# Editing a minibinder against a hydrogenase maturation protease

The target was a hydrogenase maturation protease from the Bacteroidota/Chlorobiota group, possibly a single domain of it.

Target sequence: MTPTTLIIGIGNELRGDDGAGPATARCLRELYPQADVMVVQQLTPDLVESVGSHDTVIFVDAAAGADHALIRQVIASRDRTAHGSHLMTPGQLLSLVDALDGRAPRNAFETAIPAQTFEHGAVLSSHAQKGIVEGVEAVCRLINEQQTPV

Starting binder, a helical design of 91 residues: MNREEFEKLKRVFRKLIRYADRNPDDEEAMELVKIVYRQLIMQLAEASDIDVEEIRAKVERDEFGVEELREKIRELLREIELEIDEEEEEE

The predicted pose of the binder on its target:
């Protein structure tokens, strides 16, 4: 049975570089038609069923202050979100999947895309556009590594 | 919010109720339940165009207990279902 991959692009496409996650996810949708790709403005509890039904989940989001695209592994976390935010984090979503279904994805990753501008109506900056290319390449390498037998 | 998304949220809410009921004395489980209930409230409030700032302030101050959070979620679900039903009739 072939492992399944879910890619979740996170961000508001109307707010400049906050669209970098969605833009990256759309590129990956075209490169990997066998992967499931979602674009959301934020993570929400209703994503439990989608996340829990995949072997690998890759979150893609803009990160202010980053110089380059970066991928790191994400594990379940019950961190209650500092600074008064009620937004769900990737770690919290994984915790919820484990609690409700008993089966979090075997592999979970977060790709951070460089972002500078977040003004409503702004286009993607050149910094973010370069970061999107880097992010697409990094996710491609990751997916190829997940498919290579040891 | 469309019907498919709404039904998914209802399923998550039902699963959370069962999870809490199976783990009533587990402090870590109940903390997770409260976190997710707050997140559901915010998601539902935004979907129904209710005054999100007032709800956010109360949720951030942790003024709701578990049962109060559940009742708020039920209230929001009822309001959104009425909106979806009205939209389907107008089509």
């Amino acid at each position: 049975m072939t492992p399944t991959t879910l890619i979740i692009g996170i961000g508001n496409e109307l707010r400049g570089d906050d669209g970098a996650g969605p833009a990256t996810a759309r590129c990956l949708r075209e490169l990997y038609p066998q992967a499931d790709v979602m674009v959301v403005q934020q993570l929400t509890p209703d994503l439990v069923e989608s996340v829990g039904s995949h072997d690998t989940v890759i979150f893609v989001d803009a990160a202010a202050g980053a110089d380059h695209a970066l991928i790191r592994q994400v594990i379940a976390s019950r961190d209650r979100t500092a600074h008064g935010s009620h937004l769900m984090t990737p770690g919290q979503l994984l915790s919820l999947v484990d609690a409700l279904d008993g089966r979090a994805p075997r592999n979970a990753f977060e790709t951070a895309i460089p972002a500078q501008t977040f003004e409503h109506g702004a286009v993607l900056s050149s910094h973010a556009q370069k970061g999107i290319v880097e992010g697409v390449e990094a996710v491609c390498r990751l997916i190829n590594e997940q498919q290579t037998p040891v | 919010m469309n019907r498919e998304e709404f039904e998914k949220l209802k399923r998550v809410f039902r699963k959370l109720i069962r999870y809490a009921d199976r783990n009533p004395d587990d402090e870590e489980a109940m903390e997770l339940v409260k976190i997710v209930y707050r997140q559901l409230i915010m998601q539902l409030a935004e979907a129904s165009d209710i005054d999100v700032e007032e709800i956010r302030a109360k949720v951030e101050r942790d003024e709701f207990g578990v049962e109060e959070l559940r009742e708020k979620i039920r209230e929001l679900l009822r309001e959104i279902e009425l909106e979806i039903d009205e939209e389907e009739e107008e089509e």

The target's site combined a hydrophobic patch (Pro45, Met88, Leu96, Ala99, Leu100), acidic residues (Asp46, Glu49, Asp101) and loops bearing Thr44, Arg78, Arg80 and His86. All structures and binding outcomes here came from computation, not measurement.

Each mutant was compared with the template, the best design so far, which changed only where noted. Edited residues always belong to the binder.

## 1. Val12 and Tyr19

The first mutant had alanine in place of Val12, which rested on the target's Pro45, and leucine in place of Tyr19, which covered its Ala99 and Leu100. It was predicted to bind far worse. Ala12 hardly reached Pro45 and Leu19 kept only Leu100, probably leaving the patch underfilled.

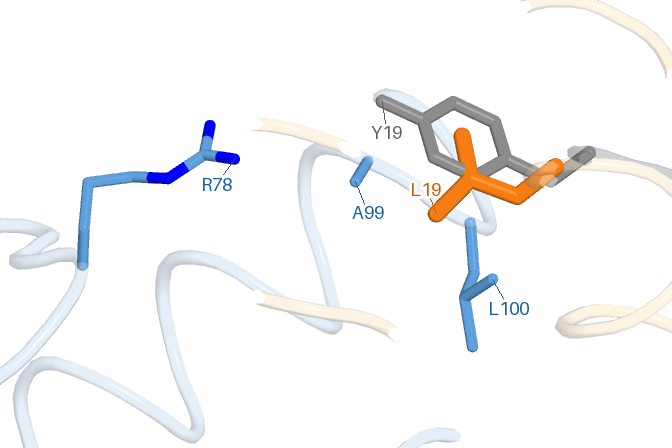
Leucine in place of Tyr19 near the target's Arg78, Ala99 and Leu100, with old side chains gray, new ones orange and target residues blue. Here and below, any dashes link polar atoms that lie close in one sampled model; the text counts only contacts that most of the models share.

## 2. Ala29 and Glu31

Isoleucine went in place of Ala29 and phenylalanine in place of Glu31, residues that grazed the target's Arg78 and Arg80 respectively. Predicted binding was worse. Phe31 lay against Arg80, but the binder shifted and its Tyr19 left the target's Leu100, suggesting that the added bulk unsettled the fit.

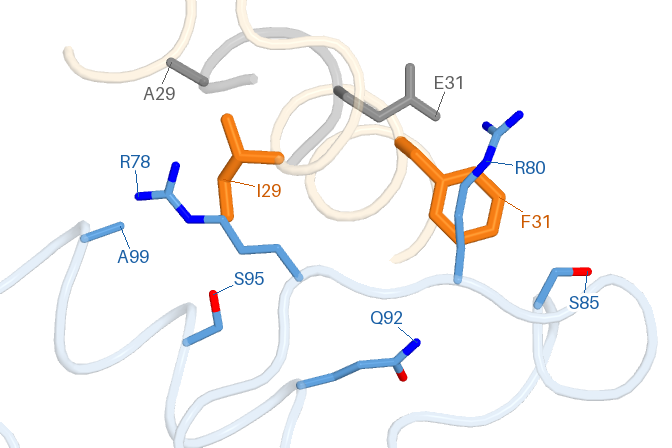
Ile29 and Phe31 with the target's Arg78, Arg80 and Ser95.

## 3. Gln39 and Leu40

Here tryptophan stood in place of Gln39 and phenylalanine in place of Leu40. Both originals touched the target's Pro45, and Gln39 also met Met88. The mutant was predicted to bind worse. Trp39 reached Pro45 and Asp46, while Phe40 found no steady partner. The rings may have been too large: the binder moved, and its first helix lost contacts with the target's Pro45, Asp46 and Glu49.

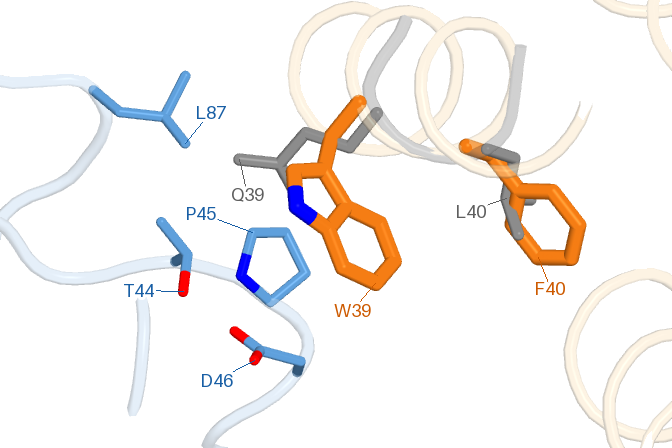
Trp39 and Phe40 near the target's Pro45 and Asp46, with the old binder laid onto the new pose.

## 4. Lys8 and Val36

This mutant carried arginine in place of Lys8, which brushed the target's Asp46 and Glu49, and serine in place of Val36, which sat on its Pro45 and Leu96. It was predicted to bind better and became the template. Arg8 formed a salt bridge with Asp46, and Ser36 kept Pro45. Arginine's reach may have helped, as may the smaller serine, since the binder's Leu32 now settled onto the target's Ser95 and Leu96.

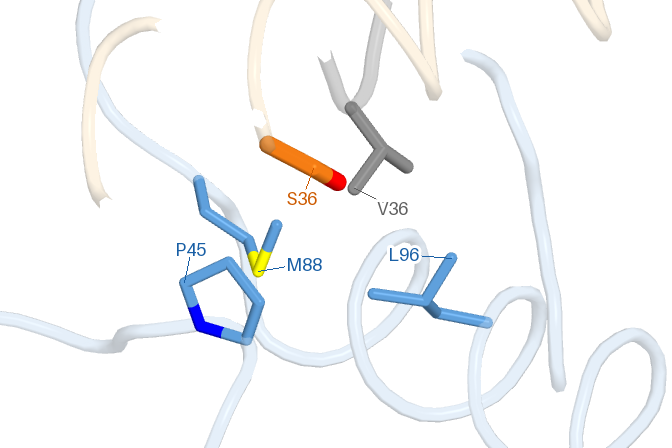
Ser36 with the target's Pro45, Met88 and Leu96.

## 5. Leu9 and Leu16

Arginine was tried in place of Leu9, which touched the target's Asp46, with phenylalanine in place of Leu16, which touched its Leu100. The prediction was for far worse binding. No reliable bound arrangement emerged, so contacts could not explain why.

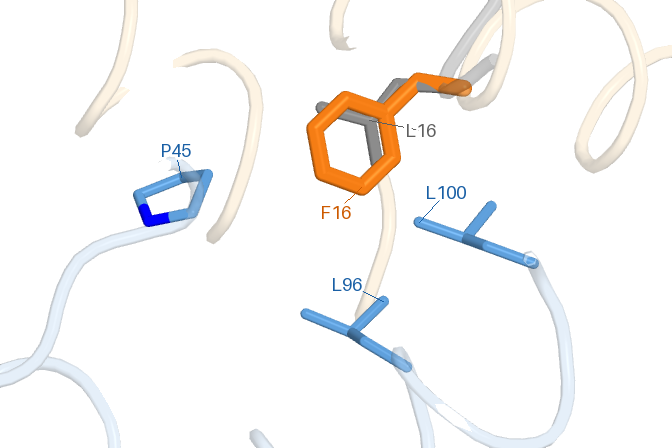
Phe16 with the target's Pro45, Leu96 and Leu100.

## 6. Leu32 and Ile35

Glutamine went in place of Leu32, which lay against the target's Arg78, Gln92, Ser95 and Leu96, and threonine in place of Ile35, which touched its Met88. Predicted to bind better, this mutant became the template. Thr35 lost steady contact, but Gln32 hydrogen-bonded to Arg78 and Ser95 while still covering Leu96. An amide plausibly suited this polar rim. The binder's Tyr19 and Gln43 also gained hydrogen bonds, to the target's Arg78 and Thr44 respectively.

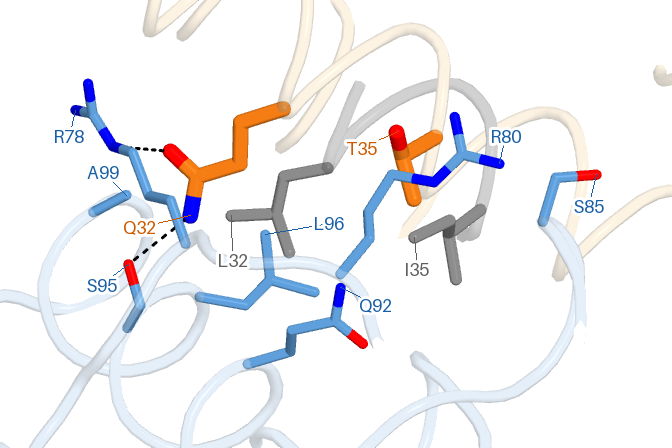
Gln32 and Thr35 with the target's Arg78, Ser95 and Leu96.

## 7. Lys15 and Glu60

Asparagine stood in place of Lys15, which lay across the target's Leu100 and paired with Asp101, and proline in place of Glu60, which skimmed its Ser85 and His86. Binding was predicted to be far worse. Asn15 kept Leu100 but lost the salt bridge, and proline may have disrupted the binder's third helix.

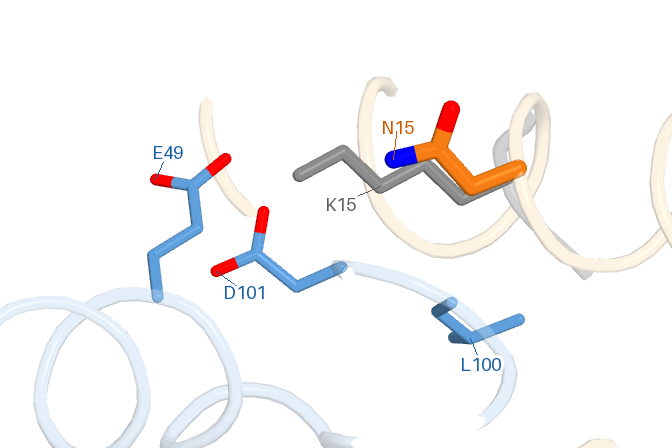
Asn15 with the target's Glu49, Leu100 and Asp101.

## 8. Val12 and Arg56

The edits were alanine in place of Val12, then touching the target's Pro45 and Asp46, and lysine in place of Arg56, which had no steady target partner. Predicted binding was about the same, although Ala12 only skimmed the surface. That hinted that losing Tyr19 was the costlier edit in the first mutant, though the templates differed.

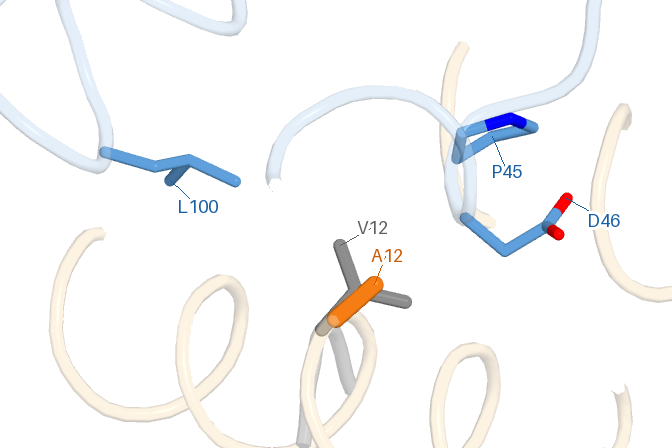
Ala12 with the target's Pro45, Asp46 and Leu100.

## 9. Leu16 and Gln39

This mutant had phenylalanine in place of Leu16, the neighbor of the target's Leu100, and methionine in place of Gln39, which touched its Pro45, His86 and Met88 and hydrogen-bonded to the Leu87 backbone. It was predicted to bind worse. Phe16 added contacts with Pro45 and Leu96, but methionine could not keep the hydrogen bond, and the binder's Gln32 left the target's Arg78. Extra packing apparently did not compensate.

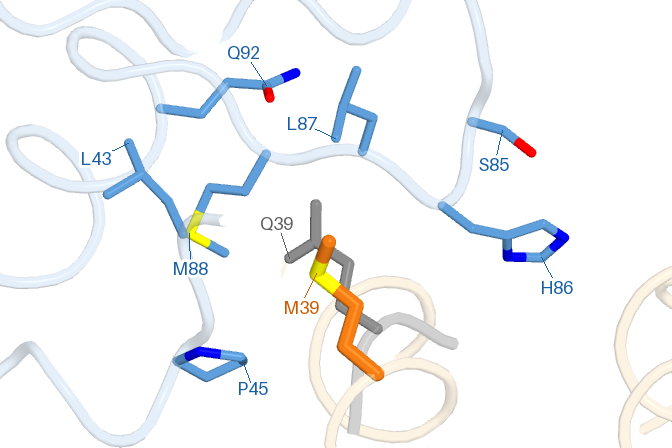
Met39 with the target's Pro45, His86, Leu87 and Met88.

## 10. Arg8 and Val12

Phenylalanine went in place of Arg8, the salt-bridge partner of the target's Asp46, and proline in place of Val12, beside its Pro45 and Asp46. Far worse binding was predicted. Phe8 hardly met the acids and could not pair with them. Pro12 kept valine's contacts but likely strained the helix.

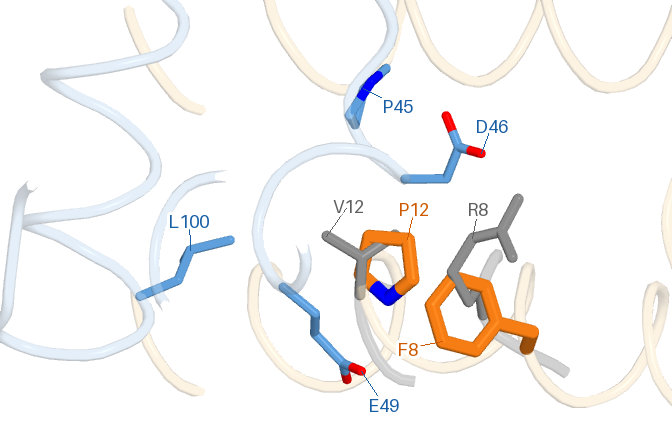
Phe8 and Pro12 with the target's Pro45, Asp46 and Glu49.

## 11. Gln39 and Gln43

Serine stood in place of Gln39, which spanned the target's Pro45 and His86 loop, and asparagine in place of Gln43, which hydrogen-bonded to its Thr44 and Asp46. Predicted binding hardly changed. Ser39 kept only Pro45 and Asn43 only Asp46. Gains elsewhere, including a salt bridge from the binder's Asp26 to the target's Arg78, may have offset the losses.

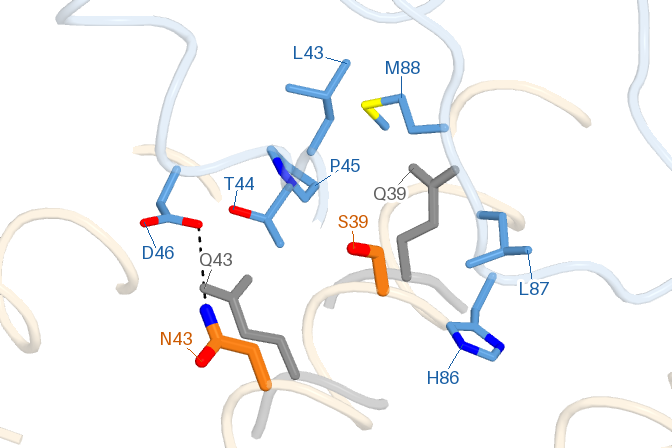
Ser39 and Asn43 with the target's Thr44, Pro45, Asp46 and His86.

## 12. Val12 and Lys15

Next came phenylalanine in place of Val12, on the target's Pro45 and Asp46, and histidine in place of Lys15, on its Leu100 and Asp101. The mutant was predicted to bind worse. Phe12 spread onto Val48, Leu96 and Leu100, and His15 hydrogen-bonded to the Leu100 backbone. Crowding, or the lost Asp101 salt bridge, may have outweighed these gains.

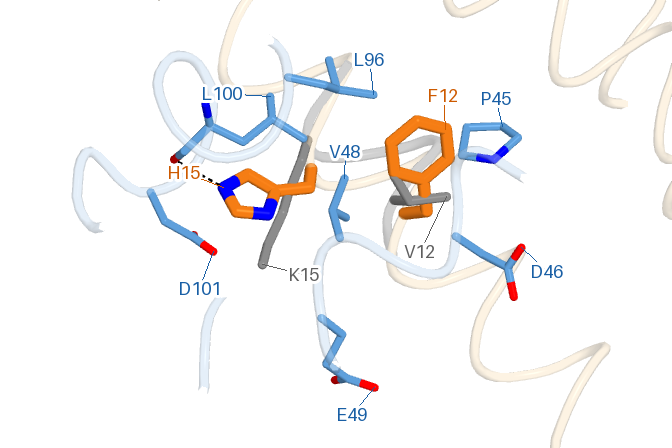
Phe12 and His15 with the target's Pro45, Val48, Leu100 and Asp101.

## 13. Arg38 and Gln43

Glutamine went in place of Arg38, which lacked a steady target partner, and histidine in place of Gln43, which hydrogen-bonded to the target's Thr44 and Asp46. Better binding was predicted, making this the template. Gln38 just brushed the target's Ser85, and His43 rested on Thr44 without either hydrogen bond. The contacts did not explain the gain.

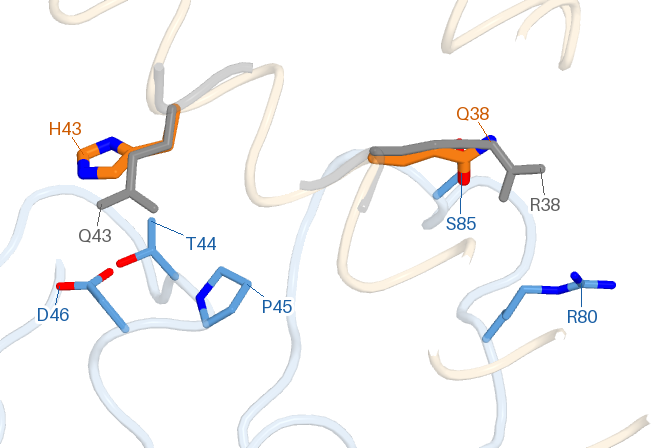
Gln38 and His43 with the target's Thr44, Asp46 and Ser85.

## 14. Leu9 and Ala29

This mutant put glutamine in place of Leu9, against the target's Asp46, and valine in place of Ala29, at the fringe of its Arg78. It was predicted to bind about equally well. Val29 stayed peripheral, and Gln9 added a hydrogen bond to Asp46, perhaps worth little where water competes.

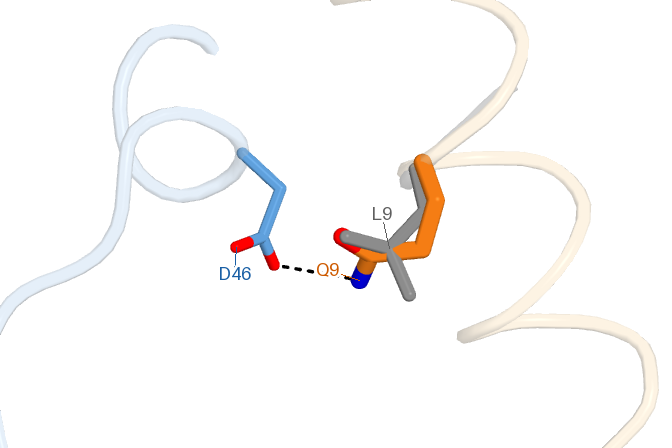
Gln9 with the target's Asp46.

## 15. Lys15 and Leu16

Tyrosine stood in place of Lys15 and methionine in place of Leu16. Both originals touched the target's Leu100, and the lysine also paired with Asp101. Predicted binding was far worse. Tyr15 hydrogen-bonded to Glu49 and Met16 reached Pro45, but the Asp101 salt bridge vanished again, strengthening the case for lysine.

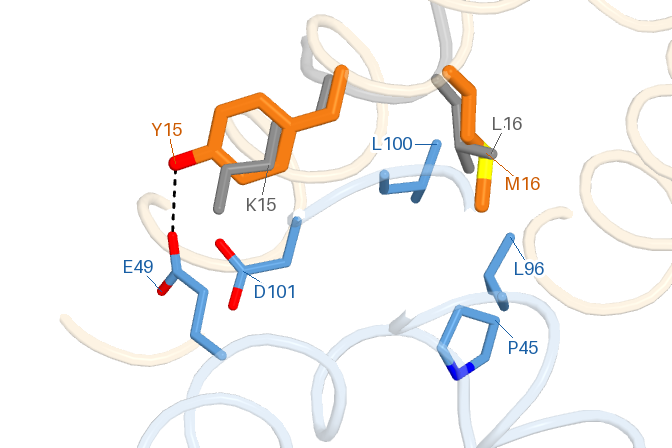
Tyr15 and Met16 with the target's Pro45, Glu49, Leu100 and Asp101.

## 16. Ala29 and Val59

Aspartate went in place of Ala29, which grazed the target's Arg78, and threonine in place of Val59, which touched its His86. The pair was predicted to bind worse. Asp29 formed a salt bridge with Arg78, but Thr59 lost His86. The binder's Glu28 already paired with that arginine, so another acid may have added little.

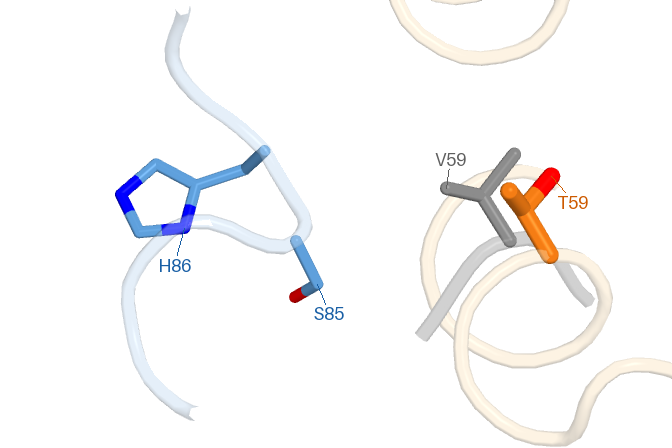
Thr59 with the target's Ser85 and His86.

## 17. Glu28 and Gln32

Histidine stood in place of Glu28, which paired with the target's Arg78, and methionine in place of Gln32, which hydrogen-bonded to its Arg78 and Ser95. The prediction was worse binding. His28 merely leaned on Arg78, Met32 lay on Ser95, Leu96 and Ala99, and the binder's Tyr19 lost its bond to Arg78. Dismantling this polar network was the likely cost.

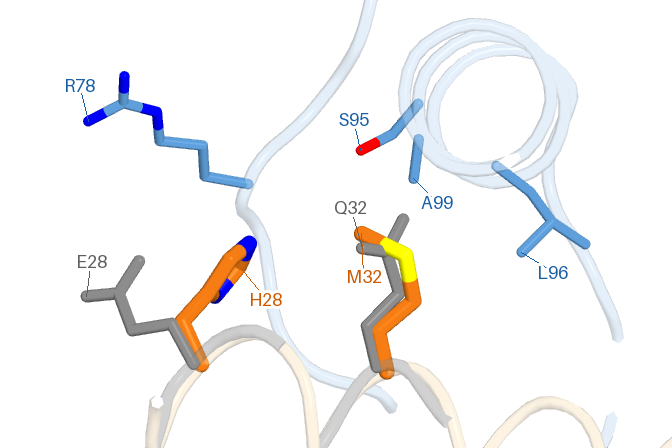
His28 and Met32 with the target's Arg78, Ser95, Leu96 and Ala99.

## 18. Leu40 and His43

The edits were methionine in place of Leu40, which skimmed the target's Pro45, and asparagine in place of His43, which rested on its Thr44. The mutant was predicted to bind worse. Both positions kept their partners, but the binder's Arg8 lost its salt bridge to the target's Asp46, and its Glu46 a hydrogen bond to the target's Gln42, perhaps through subtle repositioning.

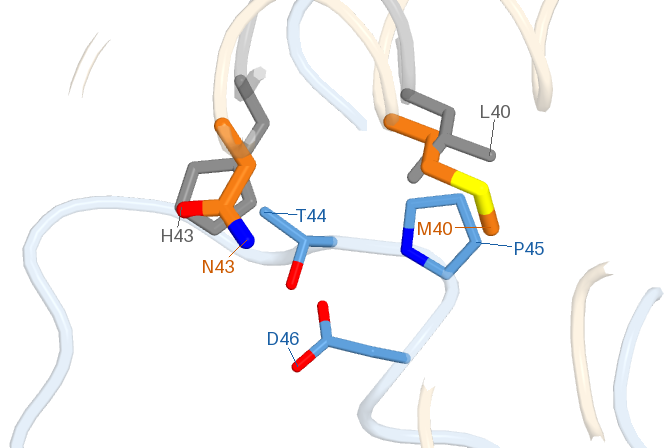
Met40 and Asn43 with the target's Thr44, Pro45 and Asp46.

## What this target wants

The best design was mutant 13, carrying Arg8, Gln32, Thr35, Ser36, Gln38 and His43. It was predicted to bind far better than the start, with a confidently modelled interface.

Final sequence: MNREEFERLKRVFRKLIRYADRNPDDEEAMEQVKTSYQQLIMHLAEASDIDVEEIRAKVERDEFGVEELREKIRELLREIELEIDEEEEEE

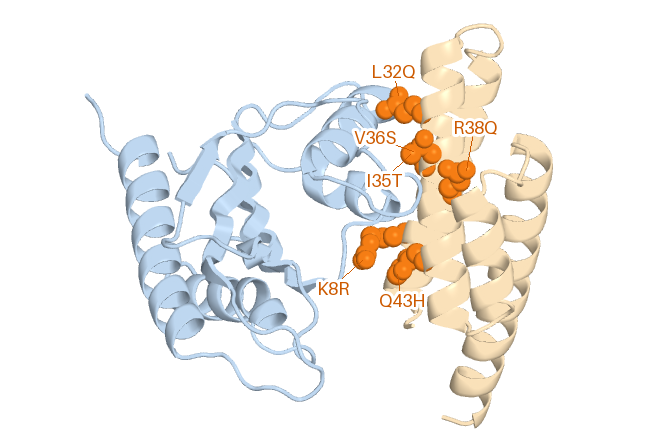
The final complex, with the target pale blue, the binder pale orange and side chains that differ from the start as orange spheres.

Because edits came in pairs, single-position preferences remained inferences. On the binder's first helix, the predictions favored positive charges facing the target's acids: Arg8 for Asp46, the untested Arg11 for Glu49, and especially Lys15 for Asp101. Beside these, they favored modest hydrophobic residues at 12 and 16, and Tyr19 over the target's Ala99 and Leu100.

On the second helix, they favored polar partners for the target's Arg78, namely Glu28 and Gln32, along with a small Ser36 and His43 against the target's Thr44. The binder's Gln39 and Val59 met the target's His86 loop, although serine at 39 was tolerated in one pairing.

The predictions disfavored mutants with helical prolines, lost charge at 8 or 15, or new bulky aromatics near the target's Pro45. Extra contacts alone did not reliably improve predicted binding.